# A helical minibinder against UPF0102 protein B5F78_12015

The target was UPF0102 protein B5F78_12015, from Bacteroidales.

Target sequence: MAEHNDLGKEGEDEAVRYLTEKGYCILHRNWRRGRNELDIIATKDGQLVFVEVKTRRNETYGHAEDAVNDRKIRTLVSLADSYIKKFELDLPARFDVITVIGEKPPFHIEHIENAFLPPIW

Starting binder: HHHPLSPEERRRALEEEERFLEQSRRFHPRIMREEREEARESGDNEELLEQLDAYERQFGRTYRRLMREIRRLLQ

Predicted starting complex, target first:
């Protein structure tokens, strides 16, 4: 496992640790349907929280690579809707992004709550 | 903008969080059961079943910790 390519796995583990320390209950990780995946599904403050995790070695590779584009947003919202319907969850939902920065512990966490809204339906 | 919650408002917020955690506690086993059923159908499923067990244990630890904290604050 090359250290560069393993940042994603370590980043997800770190994001989970961060979220549990902040009082989130983790319902599921890597919930997959077909080729699409929800990274972290959690609950907090009466909400269902879908978290997309991004990893970076440092801030130099910044914002363009960290963006969640419109196609990705539609995919994540569709998958989250499937999760909600499958398990009949009657909870408001929100979408967060966590960016994990660093090559090794301690990592820097940037947590953006309500990073994007689902399309109005 | 934001103003401090009164003692009554704070208590209500904690009680709402308590009810929410209890709701999550009730539906999480259903999620795990359905995911286990799908995993068993896929064959060669030991790693996936172990992951689901780990997720359930992690949820339980976090739920118990948060519930304890809330109940302490409600005292």
């Amino acid at each position: 496992m090359a250290e560069h390519n393993d940042l994603g796995k370590e980043g997800e583990d770190e994001a989970v640790r961060y979220l549990t320390e902040k009082g989130y209950c983790i319902l599921h990780r890597n919930w997959r349907r077909g080729r699409n995946e929800l990274d972290i599904i959690a609950t907090k403050d009466g909400q269902l929280v879908f978290v997309e995790v991004k990893t970076r070695r440092n801030e130099t590779y910044g914002h363009a690579e960290d963006a969640v584009n419109d196609r990705k947003i539609r995919t994540l919202v569709s998958l989250a809707d499937s999760y909600i319907k499958k398990f009949e969850l009657d909870l408001p939902a929100r979408f967060d992004v966590i960016t994990v920065i660093g090559e090794k512990p301690p990592f820097h966490i940037e947590h953006i709550e309500n990073a994007f809204l689902p399309p109005i339906w | 903008h934001h103003h401090p919650l009164s003692p009554e408002e704070r208590r209500r917020a904690l009680e709402e969080e308590e009810r929410f955690l209890e709701q999550s506690r009730r539906f999480h086993p259903r999620i795990m059961r359905e995911e286990r059923e799908e995993a068993r159908e896929s064959g060669d499923n030991e790693e996936l079943l172990e992951q689901l067990d780990a997720y359930e244990r992690q949820f339980g630890r976090t739920y118990r910790r948060l519930m304890r904290e809330i109940r302490r604050l409600l005292q």

Every structure and outcome here was predicted by computer, and none was measured in a laboratory.

## Hydrophobic contacts and salt bridges

The first candidate put aspartate in place of binder Phe27, which packed on target Leu27, Leu89 and Leu91, and proline in place of Glu46, which had no steady contact. It was predicted to impair binding severely, and no reliable pose emerged. A charge among leucines or a proline in the second helix could each have been responsible.

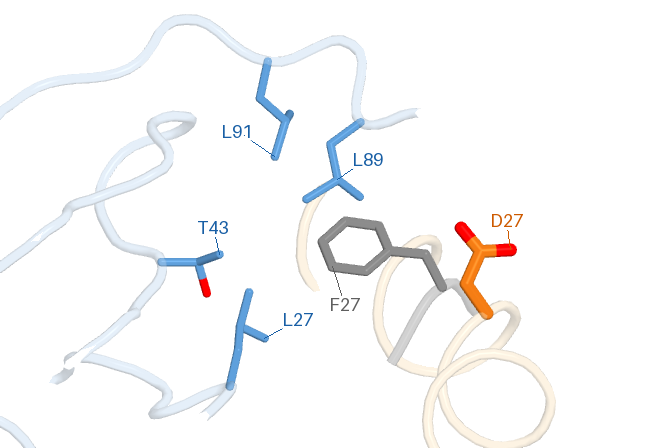
Aspartate (orange) in place of Phe27 (gray), overlaid on the earlier pose, with target Leu27, Thr43, Leu89 and Leu91 (blue). These views use one predicted model apiece and draw its polar contacts as dashes; a bond that most other predictions lack is treated as absent in the text.

Next came asparagine in place of binder His1, which made no lasting contact, and glutamate in place of Leu66, which lay against target Gly23. Predicted binding fell sharply, leaving the binder's position uncertain. Leu66 was the likelier cause, since glycine offers a carboxylate no side chain to pair with.

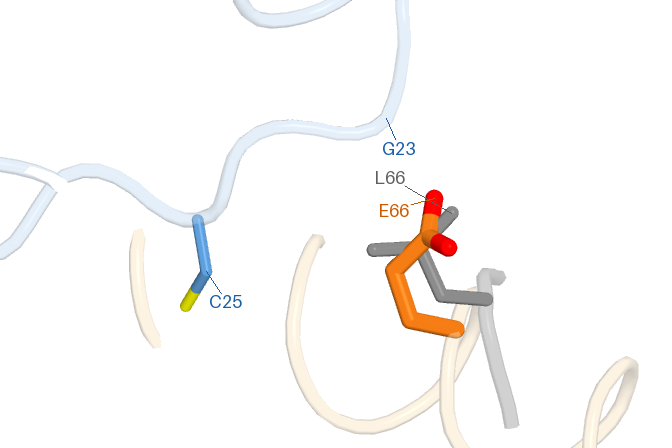
Glutamate in place of Leu66, with target Gly23 and Cys25.

Valine in place of binder Ile31 shortened a side chain that rested on target Phe87. This alone was predicted to impair binding greatly, and the complex became ill-defined. Valine may have been too short to reach the ring properly.

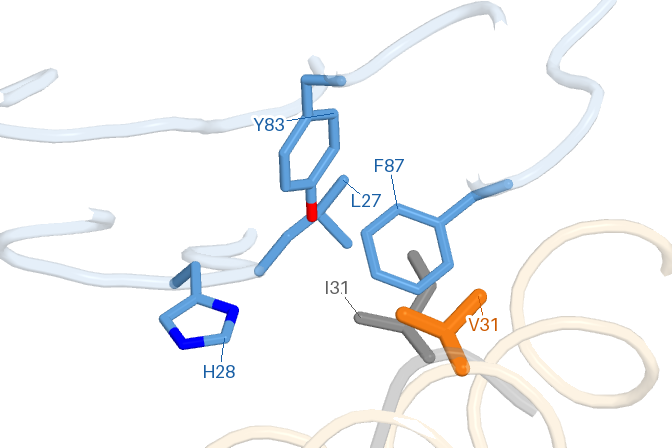
Valine in place of Ile31, overlaid on the earlier pose, with target Leu27, His28, Tyr83 and Phe87.

Another candidate had leucine in place of binder Met32, which packed on target His28, and alanine in place of Glu38, which formed salt bridges with target Arg33 and Lys86. Binding was predicted to suffer badly, with no dependable arrangement. Alanine could not supply the charge, though the leucine may also have contributed.

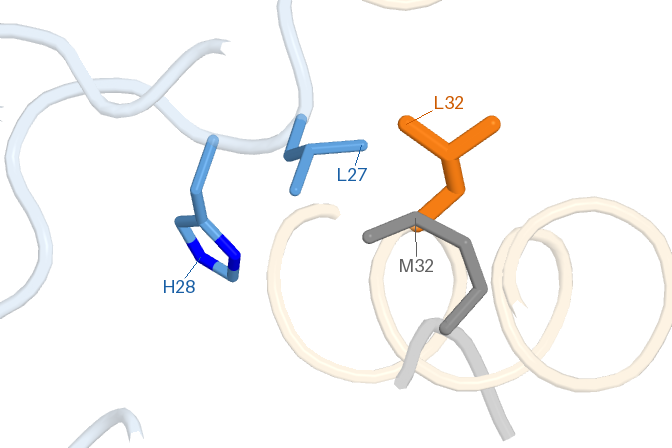
Leucine in place of Met32, with target Leu27 and His28.

Binder Phe20 lay across target Thr43, Lys44, Gly46 and Leu91. Glutamate in its place was combined with asparagine in place of Leu66, the partner of target Gly23. The pair was predicted to impair binding heavily and could not be placed with confidence. Both helices had lost a hydrophobic contact residue, so the blame could not be divided.

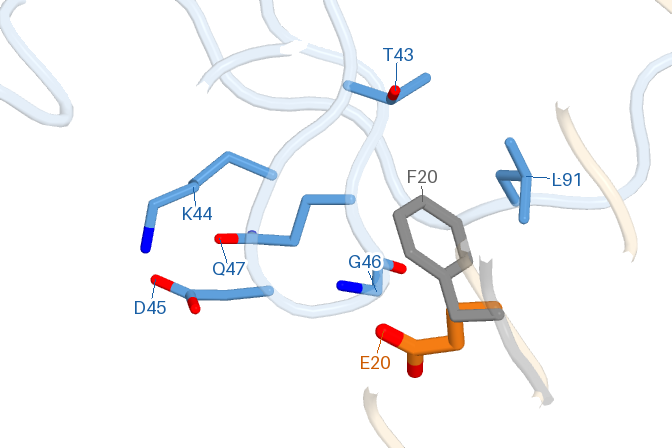
Glutamate in place of Phe20, overlaid on the earlier pose, with target Thr43 through Gln47 and Leu91.

Asparagine in place of binder Glu38 revisited the salt bridges to target Arg33 and Lys86, this time alone. The predicted loss of binding was large, and no credible pose remained. A shorter, neutral amide apparently could not stand in for the carboxylate.

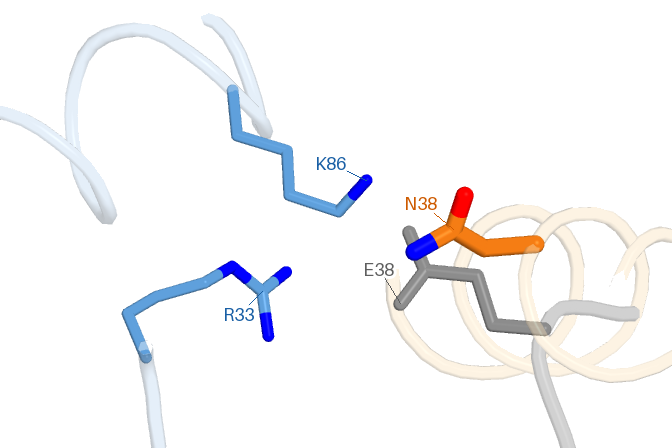
Asparagine in place of Glu38, with target Arg33 and Lys86.

## Around target Thr43, Gly23 and Leu91

Valine in place of binder Ser24 altered a residue that only grazed target Thr43. It was predicted to improve binding greatly, and this candidate became the baseline. Val24 now packed against Thr43, probably filling space that serine had left between binder Phe20 and Phe27 and extending their hydrophobic stripe.

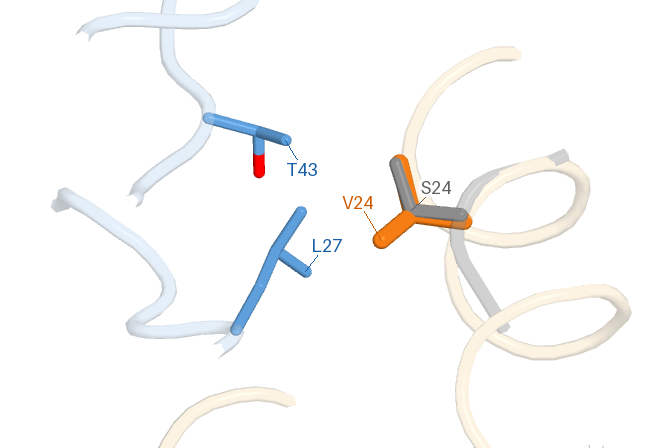
Valine in place of Ser24, with target Leu27 and Thr43.

On this baseline, glutamate in place of binder Leu66, the residue over target Gly23, was tried by itself. It was predicted to impair binding drastically and gave no trustworthy complex. Glutamate was therefore enough without the earlier His1 change, and the result suggested that this patch needed nonpolar cover.

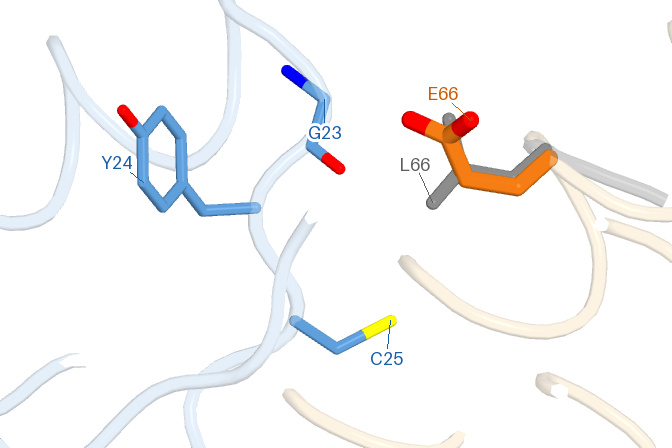
Glutamate in place of Leu66, overlaid on the earlier pose, with target Gly23, Tyr24 and Cys25.

The next candidate put methionine in place of binder Phe27, among the target leucines, and isoleucine in place of Gln58, which brushed target Val16, Thr20 and Ile26. Predicted binding dropped steeply, and the pose was unresolved. Both newcomers were hydrophobic, so shape may have mattered at either site.

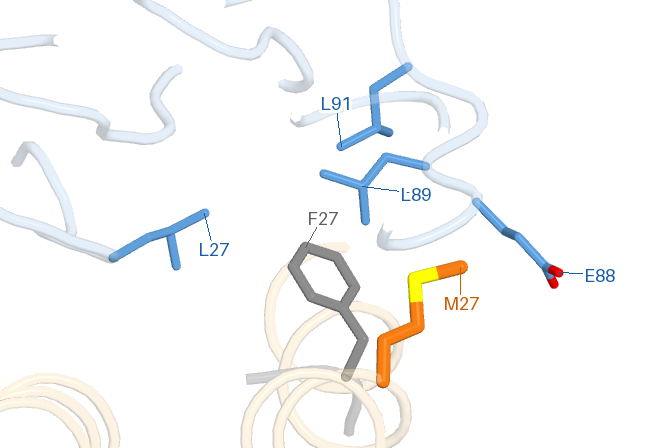
Methionine in place of Phe27, with target Leu27, Glu88, Leu89 and Leu91.

Glycine in place of binder Phe20 removed the ring spanning target Thr43 to Leu91, while lysine in place of Gln23 changed a residue that scarcely reached Leu91. Together they were predicted to impair binding severely, with no settled docking. Glycine was the natural suspect, since it leaves a gap and destabilizes helices, but it was not tested alone.

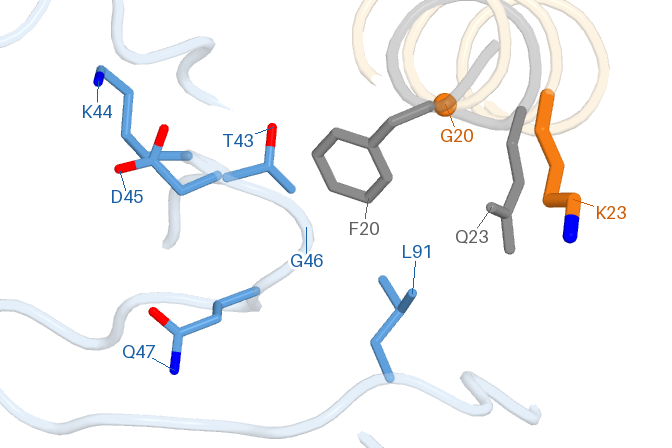
Glycine in place of Phe20 and lysine in place of Gln23, overlaid on the earlier pose, with target Thr43 through Gln47 and Leu91.

## Target Phe87, Thr20 and the Gly46 loop

Binder Arg30 hydrogen-bonded to the backbone of target Phe87, and Gln58 lightly touched target Val16, Thr20 and Ile26. Serine in place of Arg30 with tyrosine in place of Gln58 brought a large predicted loss and no convincing pose. Serine was probably too short for the hydrogen bond, and tyrosine may have crowded its site.

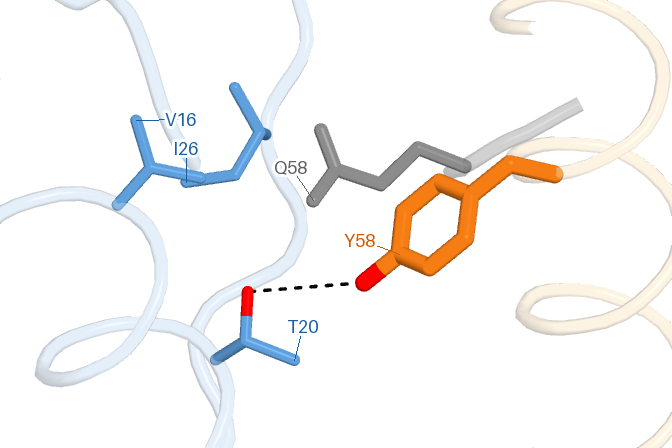
Tyrosine in place of Gln58, with target Val16, Thr20 and Ile26.

Isoleucine then went in place of both binder Glu35, which hydrogen-bonded to target Trp31 and leaned on Phe87, and binder Thr62, which packed on target Thr20 and Cys25. Binding was predicted to be far weaker, and the binder's placement was unclear. Isoleucine could not replace the glutamate's hydrogen bond, and its bulk may not have suited position 62.

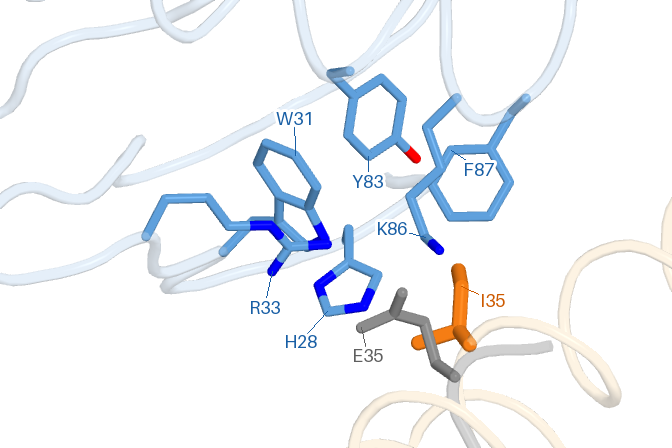
Isoleucine in place of Glu35, overlaid on the earlier pose, with target His28, Trp31, Arg33, Tyr83, Lys86 and Phe87.

Tyrosine in place of binder Phe20 added a hydroxyl to the ring beside target Gly46, and aspartate in place of Glu34 shortened a side chain lying on target Phe87. These changes were predicted to impair binding greatly, and no firm pose was found. The hydroxyl may have fitted poorly, or aspartate may have cost packing and helix stability.

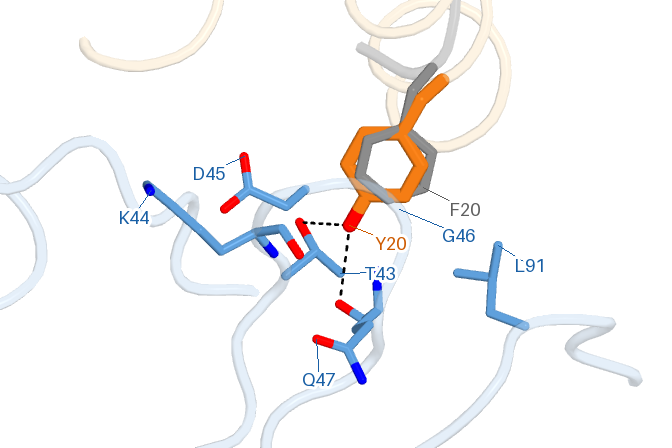
Tyrosine in place of Phe20, with target Thr43 through Gln47 and Leu91.

## From target Leu27 outward

Binder His28 packed on target Leu27 and hydrogen-bonded to its backbone, while binder Tyr55 lay against target His28 and Arg29. Phenylalanine in place of His28 and leucine in place of Tyr55 were together predicted to improve binding, and both joined Val24 in the baseline.

Phe28 kept the packing on target Leu27 without the hydrogen bond, and Leu55 met target Leu27 and His28. Binder Glu35 gained a hydrogen bond to target His28, while binder Met32 lost touch with that histidine and Phe59 with target Leu27. A better hydrophobic enclosure of Leu27 may have outweighed the losses, but neither change could be credited separately.

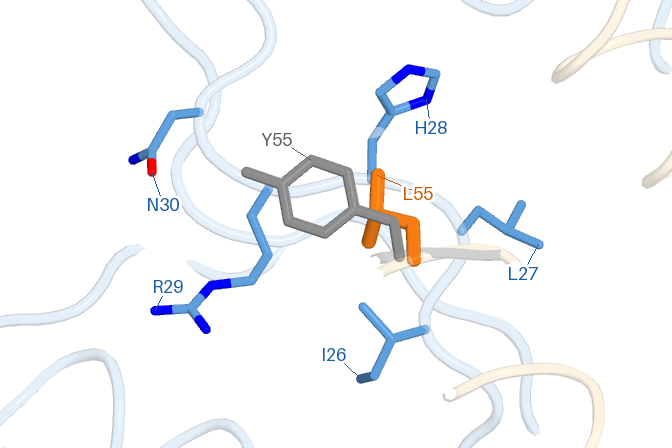
Leucine in place of Tyr55, with target Ile26, Leu27, His28, Arg29 and Asn30.

Aspartate in place of binder Phe27, against the target leucines, was then paired with histidine in place of Glu34, against target Phe87. The candidate was predicted to impair binding severely and lacked a reliable pose. Both candidates carrying Asp27 had now fared this way, consistent with the cost of burying a charge, although each had a second change.

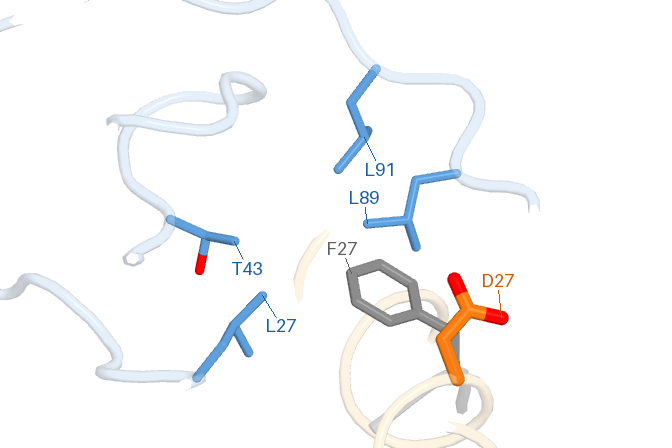
Aspartate in place of Phe27, with target Leu27, Thr43, Leu89 and Leu91.

Methionine in place of binder Phe27, the ring on target Leu27, Leu89 and Leu91, was next tried alone. It was predicted to impair binding, though more moderately. Met27 retained only the contact with Leu89, suggesting that a slender chain could not span the patch as the broad ring had.

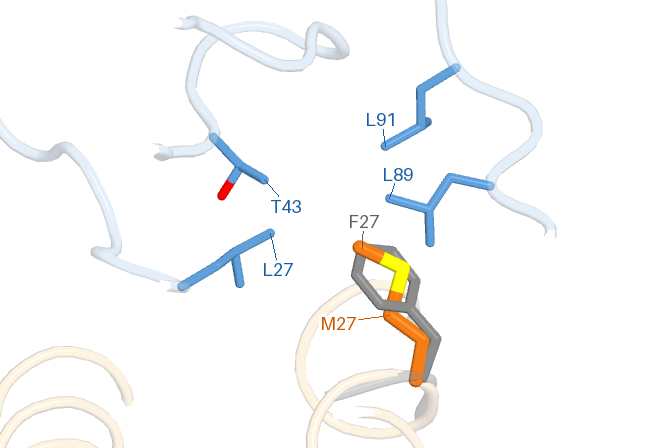
Methionine in place of Phe27, with target Leu27, Thr43, Leu89 and Leu91.

Leucine in place of binder Glu15 changed a first-helix residue with no steady target contact. Predicted binding was essentially unchanged, and the baseline stood. The leucine did not engage the target either, so its hydrophobicity presumably had nothing to act on.

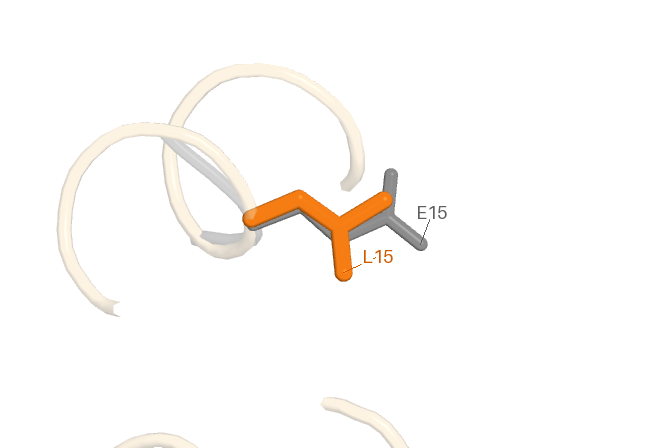
Leucine in place of Glu15, with no target residue near enough to draw.

Aspartate in place of binder Ser42 added a charge to a loop position without a lasting target partner. It was predicted to leave binding about the same and was not kept. Asp42 also stayed clear of the target, which probably explained the indifference.

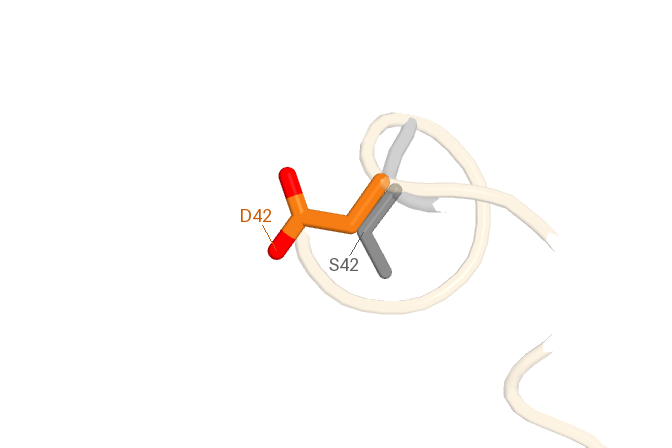
Aspartate in place of Ser42, with no target residue near enough to draw.

## What the predictions favor at this site

The best design carried Val24, Phe28 and Leu55. It had a confidently modelled interface and was predicted to bind far better than the starting binder.

Final binder: HHHPLSPEERRRALEEEERFLEQVRRFFPRIMREEREEARESGDNEELLEQLDALERQFGRTYRRLMREIRRLLQ

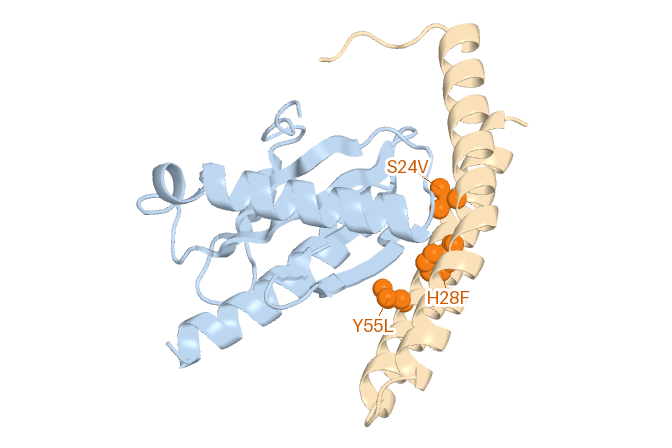
The final complex, with the target pale blue, the binder pale orange and the changed side chains as orange spheres.

The predictions favored a continuous hydrophobic face on the binder's first helix. Single changes supported valine at 24 against target Thr43, a broad ring at 27 over the target leucines, and isoleucine at 31 against target Phe87. Binder Phe20 extended this face, although it was only ever changed alongside another residue. Binder Phe28 and Leu55 were favored as a pair around target Leu27, and Leu66 provided nonpolar cover for target Gly23.

At the edge, the predictions favored glutamate at binder position 38, paired in the final model with target Lys86. Binder Arg30, Glu35 and Arg65 supplied hydrogen bonds, and Glu34, Phe59 and Thr62 added packing, but their individual contributions were not established.

The changes to avoid, on these predictions, were charges on the hydrophobic contacts, smaller side chains at 27 or 31, and loss of the carboxylate at 38. Added hydrophobicity improved predicted binding only where it fitted the target's surface.